# Designing a minibinder against a nicotinamidase-related amidase

A tryptophan on a helix is the most distinctive residue of this site on a nicotinamidase-related amidase from Actinomycetes. Around it lie other hydrophobic side chains and a set of charged and polar ones.

Target sequence: MTHTDRVGTTTLLEIDWQNWIADIGHDRSAADRAREVRHAARVRGWPVVCTRYLSRDPADQPRFDPDSPAASFLTGLGPEPGDPVVTKHDRDIFDVPETASVLARLGTDRLVLTGVMTDHGVALAARAAAARGLAVTVVADACAATSAGAHDDTLAGLRAAGAQVLGTAELVSR

Starting minibinder, 64 residues: MTKDEALEKLEEFHEELFEGEETTVSKSEVFDLIREALSYPEEMDEEEVEAFEEYRQEFIDKFF

Structure prediction before any mutation:
Amino acid sequence: MTHTDRVGTTTLLEIDWQNWIADIGHDRSAADRAREVRHAARVRGWPVVCTRYLSRDPADQPRFDPDSPAASFLTGLGPEPGDPVVTKHDRDIFDVPETASVLARLGTDRLVLTGVMTDHGVALAARAAAARGLAVTVVADACAATSAGAHDDTLAGLRAAGAQVLGTAELVSR
Amino acid sequence: MTKDEALEKLEEFHEELFEGEETTVSKSEVFDLIREALSYPEEMDEEEVEAFEEYRQEFIDKFF
């Protein structure tokens, strides 16, 4: 008898860990949790994919220019050599065709999400990934939202829809 | 800038952006002011926190 072993890949998708976005989220400490999740991902050999939001409006220069301090990634949450970066101009990263191509090339069958905003880009990515048949995990305390209430309500909705919702401590202890 | 000045400015920006027909308030000014106001969380009373959170959420929903 022949054995075939196909092991899917867990990919960490980090949504919009940029200075100006993290500054306005409801929980600034979420970035510290996201750094812990990234460390665990590196130790486990999970690929890390970074998304970046850029404004389409040239008059919104700090958010239009990828090299501006405002649009730049937070220290410890930017791409390292070999990390894919997907740029979006709207909330849902899966509206960018490159996203699906990157995840397919990585062999992704499970997506772990951190990022900003829980109730905008993170939720949309979680739902779009699930619709594509990916297993979805959202790391609750490594996400920040427009408000604490929106954060909790959104995570409850994602859990009810079948996503795994857990904390950084639980994730890193596995 | 003081906490009271920051909150008053956010209220003025909110009125201009959501109740007026024309505005000179830019996205940069809004997000810079939100960041400034977040530096004073211990100084806000319960009513001020509630108003700030409402304004912040509406601004983010409009611009991001």
């Amino acid at each position: 008898m022949t054995h075939t072993d196909r092991v899917g890949t867990t990919t960490l998708l980090e949504i919009d860990w940029q200075n100006w976005i993290a500054d306005i989220g409801h929980d600034r400490s979420a970035a510290d949790r996201a750094r812990e999740v990234r460390h665990a991902a590196r130790v486990r050999g999970w690929p890390v994919v970074c998304t970046r939001y850029l404004s389409r409006d040239p008059a919104d220069q700090p958010r239009f220019d990828p090299d501006s301090p405002a649009a730049s990634f937070l220290t410890g949450l930017g791409p390292e050599p070999g990390d894919p970066v997907v740029t979006k101009h709207d909330r849902d990263i899966f509206d960018v065709p490159e996203t699906a191509s990157v995840l397919a090339r990585l062999g992704t069958d499970r997506l772990v999400l951190t990022g900003v905003m829980t109730d905008h880009g993170v939720a949309l990515a979680a739902r779009a990934a699930a619709a594509r048949g990916l297993a979805v995990t959202v790391v609750a305390d490594a996400c920040a939202a427009t408000s604490a209430g929106a954060h909790d309500d959104t995570l409850a909705g994602l859990r009810a829809a079948g996503a795994q919702v857990l904390g950084t401590a639980e994730l890193v202890s596995r | 800038m003081t906490k009271d000045e920051a909150l008053e400015k956010l209220e003025e920006f909110h009125e201009e952006l959501f109740e007026g027909e024309e505005t000179t308030v830019s996205k940069s000014e809004v997000f810079d002011l939100i960041r400034e106001a977040l530096s004073y969380p211990e100084e806000m009373d319960e009513e001020e926190v509630e108003a700030f959170e409402e304004y912040r959420q509406e601004f983010i929903d409009k611009f991001f």

Nothing here is measured in the lab; structures and effects on binding alike come from a model.

That tryptophan is W20, and the target's I21, I24, Y53 and M117 extend its hydrophobic surface. The binder meets the site with helix 2, helix 3 and its C-terminal residue. Each trial mutates the working design, meaning the best design so far, and is compared with it. Mutations always belong to the binder.

## Helix 2 at the tryptophan, and helix 1

Trial 1 is F31M. The binder's F31, on helix 2, rests against the target's W20, I24 and R63. The predicted effect is to weaken binding, so the starting design stays. The variant cannot be placed on the target with confidence. A flexible methionine probably covers this surface less well than a flat ring.

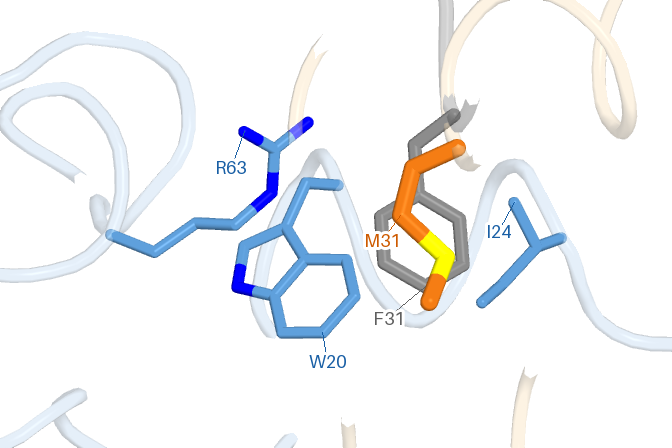
F31M beside target W20, I24 and R63, with the old side chain gray, the new one orange and the target's residues blue. Only one of the repeated predictions is pictured each time, with dashes for its possible hydrogen bonds; some don't hold up in repeat predictions, and the text doesn't count them.

Trial 2 is L17I, at a helix 1 position with no lasting target contact. Following this mutation, the complex is predicted to be more stable, and the variant becomes the working design. The isoleucine makes no steady contact either, so the interface does not explain the gain.

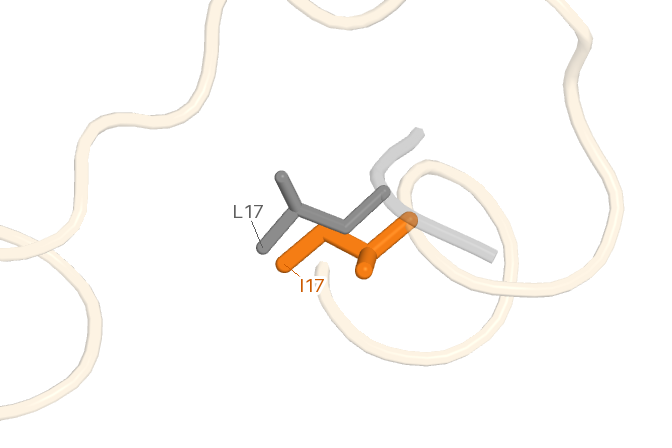
L17I, with no target residue near enough to be drawn.

## The hydrophobic face and the C-terminus

Trial 3 pairs R56M with F64G. On helix 3, R56 touches target H26 and hydrogen-bonds to the backbone of target T146. The terminal F64 nestles among the target's W20, I21, Y53 and M117, while its backbone hydrogen-bonds to target R91. For this variant, the modelled interface binds far worse, and both mutations are dropped. No reliable pose emerges. Losing either the ring or the arginine's hydrogen bond could be responsible.

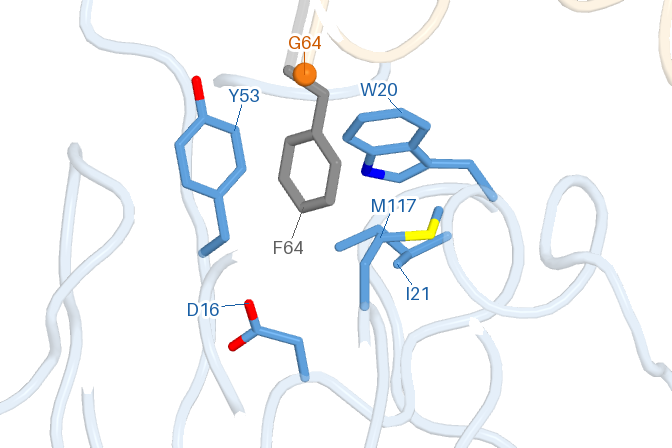
F64G, laid onto the earlier design's pose, among target D16, W20, I21, Y53 and M117.

Trial 4 combines F31A and L38E on helix 2, where F31 covers target W20, I24 and R63 and L38 leans on target R28. With both installed, the binder is expected to prove far inferior, and neither is kept. Its placement is uncertain. Alanine may leave a gap, and glutamate may fit poorly where a hydrophobic side chain sat.

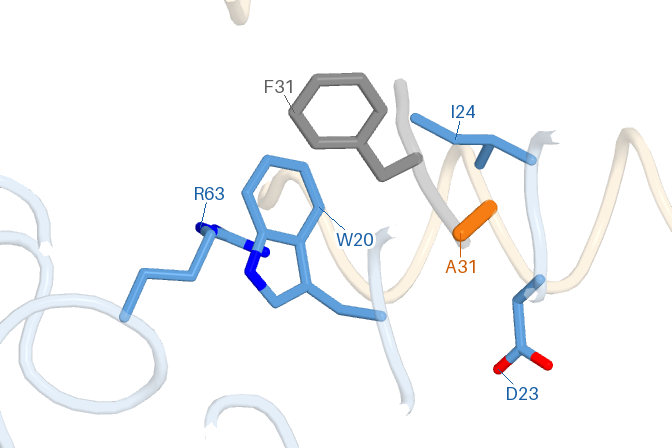
F31A near target W20, D23, I24 and R63.

Trial 5 is I60D, on helix 3, where the isoleucine lies against target I24, M117 and T146. The variant's predicted binding falls far below the working design's, so I60 stays. No dependable pose is found. The likely cause is the cost of stripping water from a carboxylate to press it against a mostly nonpolar patch.

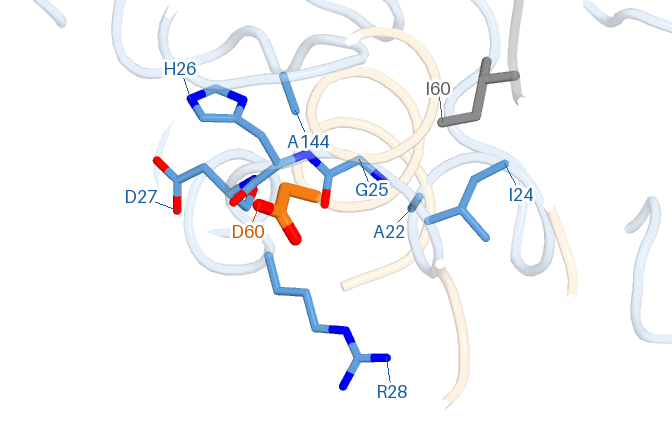
I60D, laid onto the earlier design's pose, with target A22, I24, G25, H26, D27, R28 and A144.

Trial 6 brings L38Q and F64L, changing the leucine against target R28 and the ring in the target's W20, I21, Y53 and M117 pocket. What the pair does to computed binding is weaken it greatly, and it is set aside. The model cannot settle on a complex. Both mutations reduce hydrophobic surface, which may account for the loss.

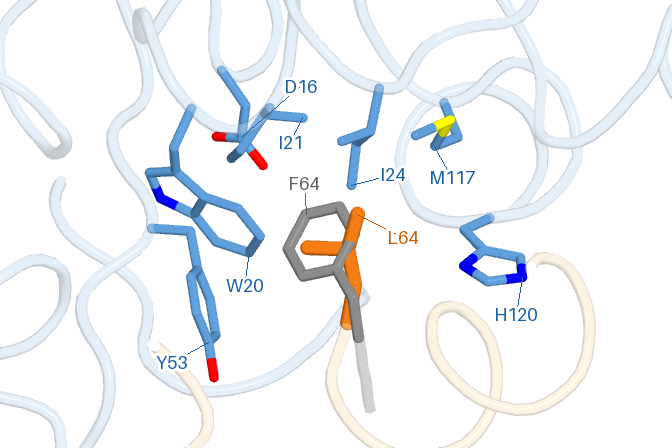
F64L among target D16, W20, I21, I24, Y53, M117 and H120.

Trial 7 makes F31W and F64M, replacing both phenylalanines that touch target W20. Following these mutations, the modelled complex is far less stable, and the phenylalanines stay. There is no trustworthy pose to inspect. Tryptophan may be too bulky at 31, or methionine too flexible at 64.

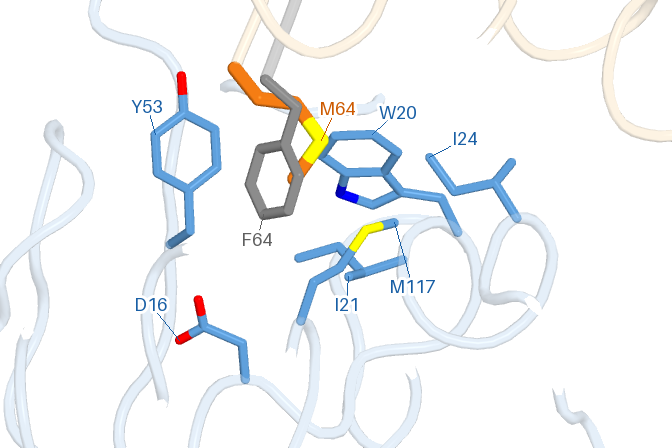
F64M among target D16, W20, I21, I24, Y53 and M117.

## Polar contacts and their neighbours on helices 2 and 3

Trial 8 joins R35K and V49L. On helix 2, R35 lies against target D23; on helix 3, V49 has no steady target contact. For this variant, the interface is predicted to bind better, and both mutations enter the working design. K35 still touches target D23, now forms a salt bridge with it, and hydrogen-bonds through its own backbone to target R28. L49 gains no lasting contact. The salt bridge is a plausible reason, but neither mutation is tested alone.

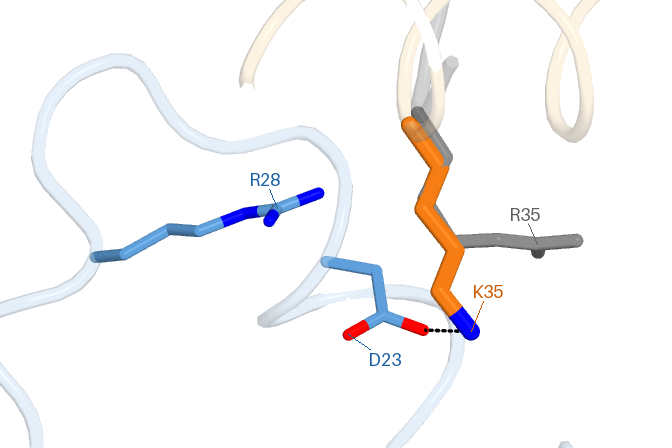
R35K beside target D23 and R28.

Trial 9 is F31M with R56K. Here F31 contacts target W20, I24 and R63, and R56 contacts target H26. With the pair installed, the binder is predicted to be much inferior, and the working design stands. M31 retains only target W20, while K56 hydrogen-bonds to the target backbone at I24 and T146 but leaves H26. The binder's K27, L38 and E53 also lose contacts, suggesting a looser fit overall.

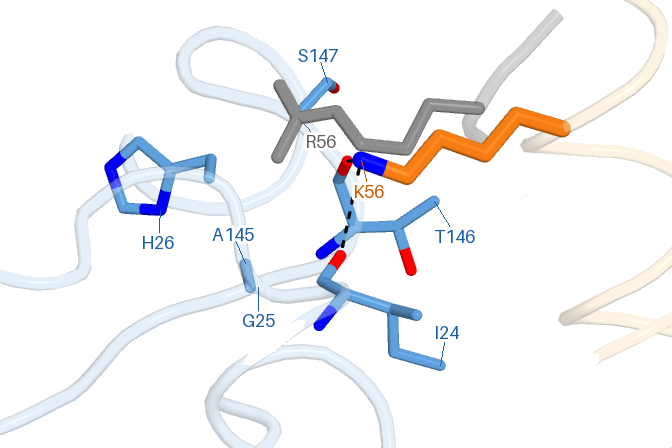
R56K near target I24, G25, H26, A145, T146 and S147.

Trial 10 makes E53Q and D61H on helix 3. E53 touches target S147 and hydrogen-bonds to the backbone of target A148. D61 hydrogen-bonds to target H120 and, through its backbone, to target R91, while sitting near the like charge of target D119. The variant's computed binding underperforms the working design, so it is dropped. Q53 has no steady contact, and H61 keeps only the backbone bond. The binder's R56 and Q57 gain hydrogen bonds, while its K27 and L38 lose packing. Relieving charge repulsion apparently does not repay the lost contacts.

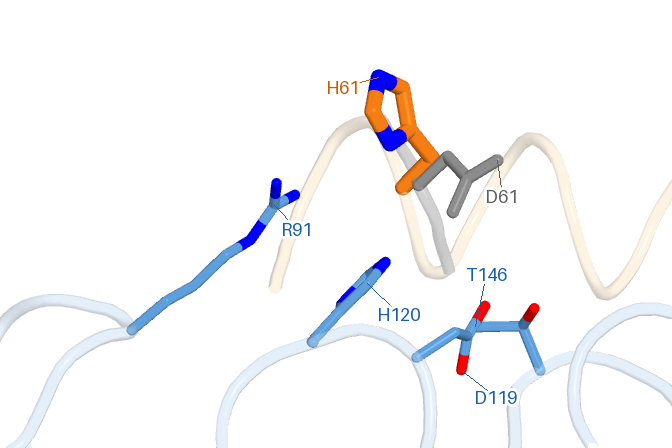
D61H beside target R91, D119, H120 and T146.

Trial 11 combines S26T, in the loop before helix 2, with A37I, within that helix. Neither original residue holds a target contact. Their predicted effect is to strengthen binding greatly, and both are carried forward. The new residues make no steady contact either, and the binder's F31 and L38 let go of target R63 and R28, respectively. Contacts do not explain this gain; better packing within the binder is one possibility.

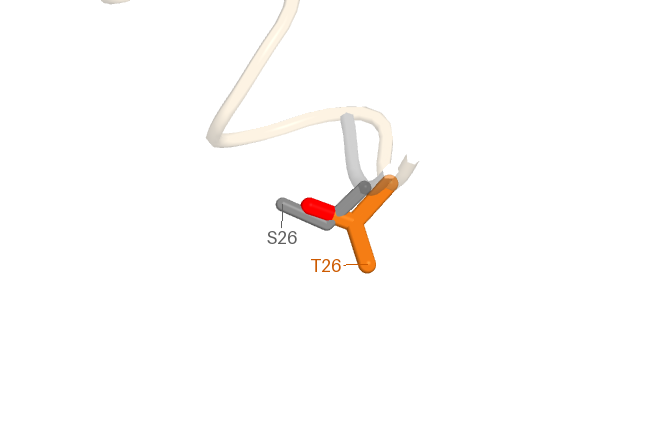
S26T, with no target residue close enough to appear.

## Around the target's W20, I24 and R63

Trial 12 is F64L alone, in the pocket of target W20, I21, Y53 and M117. Following this mutation, the complex is computed to be less stable, and F64 stays. Leucine reaches the same residues and keeps the backbone bond to target R91. Presumably the smaller aliphatic side chain fills this partly aromatic pocket less well.

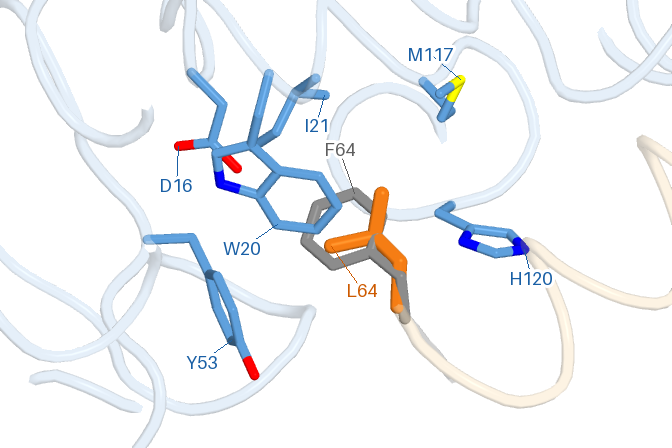
F64L among target D16, W20, I21, Y53, M117 and H120.

Trial 13 pairs S28A with D61N. On helix 2, S28 hydrogen-bonds to target R63; D61 bonds to target R91 and H120, near target D119. For this variant, the interface is expected to bind far worse, and it is discarded. A28 only grazes target D60 and R63, and the binder's K27 moves off that arginine. N61 keeps its hydrogen bonds without the repulsion. This makes the lost serine hydroxyl a suspect, though the aspartate's charge could matter too.

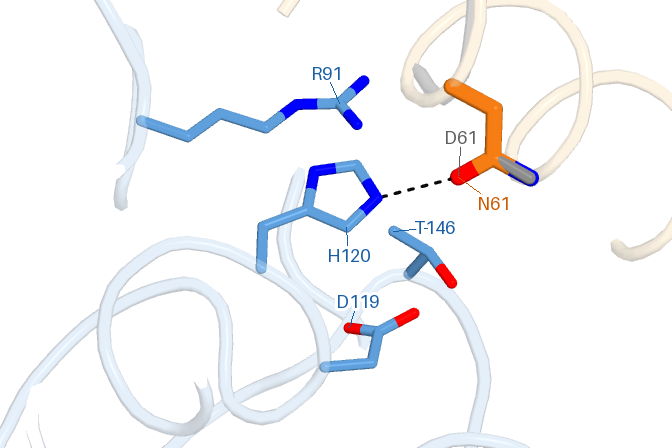
D61N beside target R91, D119, H120 and T146.

Trial 14 makes S28E and F31M, replacing the serine bonded to target R63 and the ring on target W20 and I24. With these installed, the model predicts a far inferior binder, and neither is kept. No convincing pose appears. Glutamate could in principle pair with arginine, but it may be too long here, or unable to offset the missing ring.

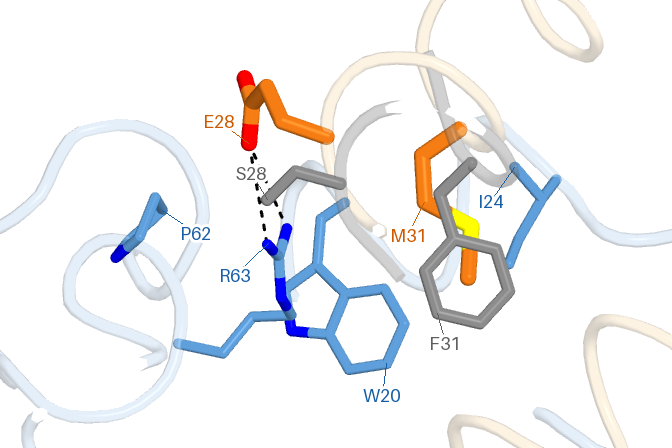
F31M and S28E near target W20, I24, P62 and R63.

Trial 15 is I60Y with F64L. I60 covers target I24, M117 and T146, next to F64 in its pocket. The variant's predicted binding trails the working design by a wide margin, and it is rejected. Y60 keeps those contacts and adds a hydrogen bond to the backbone of target I24. However, L64 loses target I21 and Y53, and the binder's R56 shifts away from target G25 and H26. The bulky tyrosine may displace its neighbours.

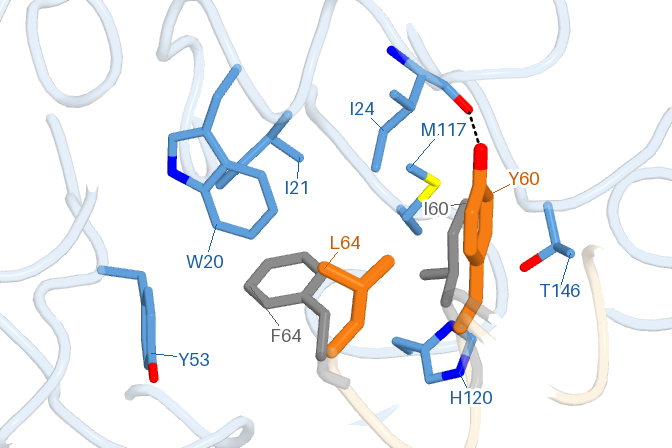
F64L and I60Y among target W20, I21, I24, Y53, M117, H120 and T146.

Trial 16 applies F31M to the present working design, where the ring contacts target W20 and I24. The mutation sharply weakens modelled binding, so F31 stays. Methionine touches the same residues, but the binder's K27 and E53 lose their packing against target R63 and S147, respectively. The rigid ring may help seat the whole binder.

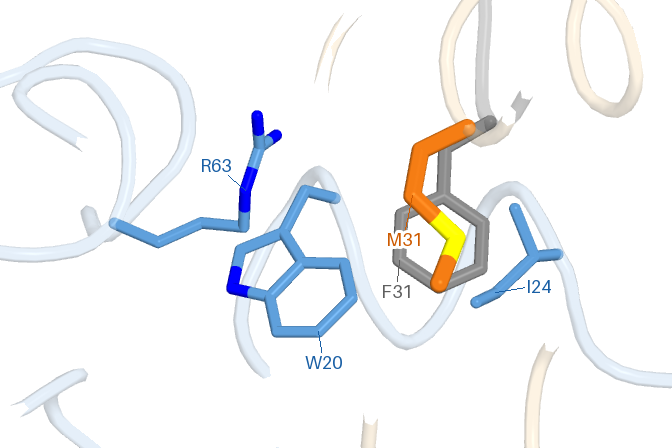
F31M beside target W20, I24 and R63.

Trial 17 combines F31M and R56K. F31 lies on target W20 and I24, while R56 touches target H26 and hydrogen-bonds to the target backbone at G25 and T146. Following the pair, the predicted complex is much less stable, and the working design is unchanged. M31 trades target I24 for R63. K56 bonds to the target backbone at I24 and T146 but leaves G25 and H26, and the binder's Q57 loses target S147. Since F31M alone is already costly, the lysine's share is unclear.

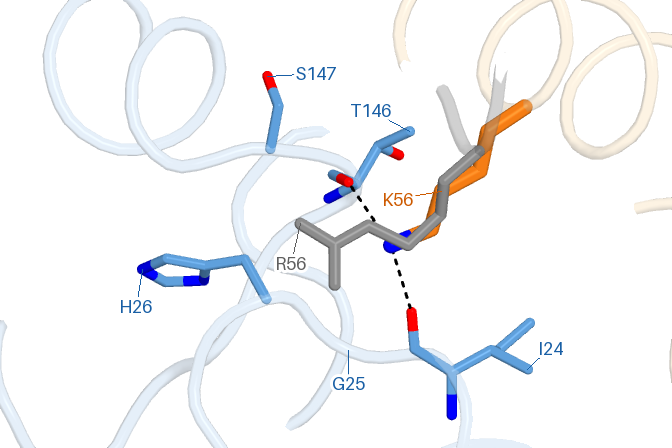
R56K near target I24, G25, H26, T146 and S147.

Trial 18 is I60L, at the position resting on target I24, M117 and T146. For this variant, the interface is predicted to bind about the same, and I60 is retained. Leucine keeps the same partners. Elsewhere, the binder's F31 regains target R63 and its K27 loses packing against target D60. The patch seems to accept either branched hydrophobic side chain of this size.

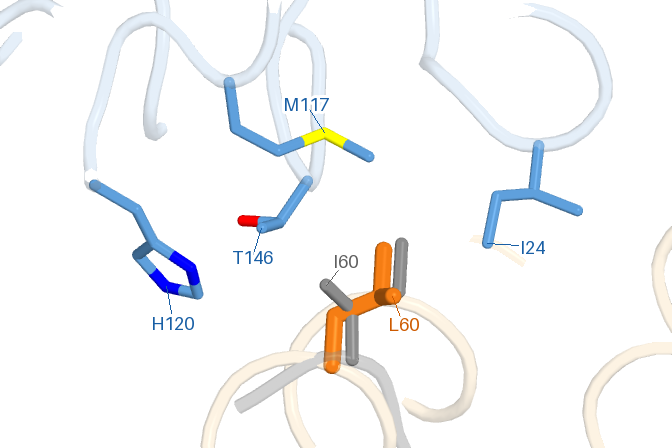
I60L beside target I24, M117, H120 and T146.

Trial 19 joins K27Y and F64D. On helix 2, K27 lies against target D60 and R63, forming a salt bridge with the former despite the latter's like charge. F64 occupies the pocket beside target W20. With both installed, the binder is expected to be far inferior, and they are dropped. The model finds no secure placement. Removing the salt bridge and putting a charge into a hydrophobic pocket are both plausible causes.

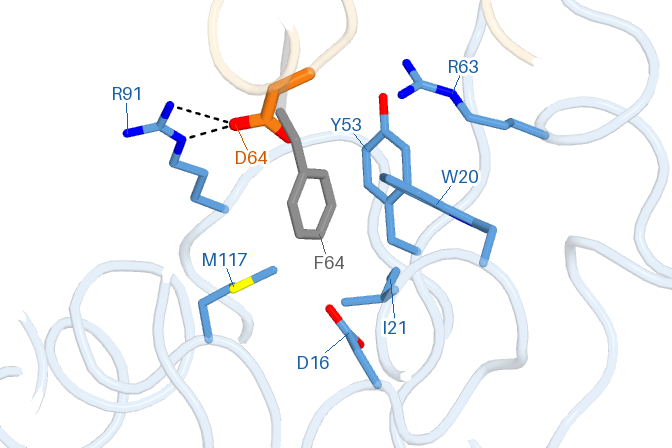
F64D among target D16, W20, I21, Y53, R63, R91 and M117.

## The whole interface

The best design carries L17I, S26T, R35K, A37I and V49L. It is predicted to bind far better than the start, and its interface is modelled with confidence.

Final sequence: MTKDEALEKLEEFHEEIFEGEETTVTKSEVFDLIKEILSYPEEMDEEELEAFEEYRQEFIDKFF

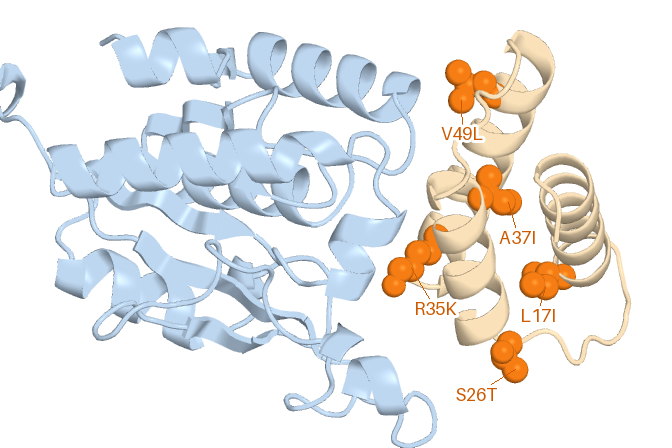
The final complex, with the target pale blue, the binder pale orange and side chains that differ from the start as orange spheres.

The predictions favor a hydrophobic centre built from binder positions 31, 60 and 64. Phenylalanine is preferred at 31, over target W20 and I24, and at 64, among target W20, I21, Y53 and M117. Position 60 takes isoleucine or leucine. The binder's I34 and L38 add cover over target I24.

Around this centre, the favored design has polar side chains matched to the target: K27 pairs with target D60, S28 with target R63, K35 with target D23 and D61 with target H120. The binder's R56 holds the target backbone at G25 and T146, and its E53 and Q57 meet target S147. Evidence for these is less direct, because none is mutated alone.

The predictions argue against methionine at 31, leucine at 64 and aspartate at 60, and every combination that replaces either phenylalanine also fares badly. They favor keeping the hydrophobic centre intact while exploring positions away from it, since each predicted gain includes a change to a branched side chain that has no steady contact with the target.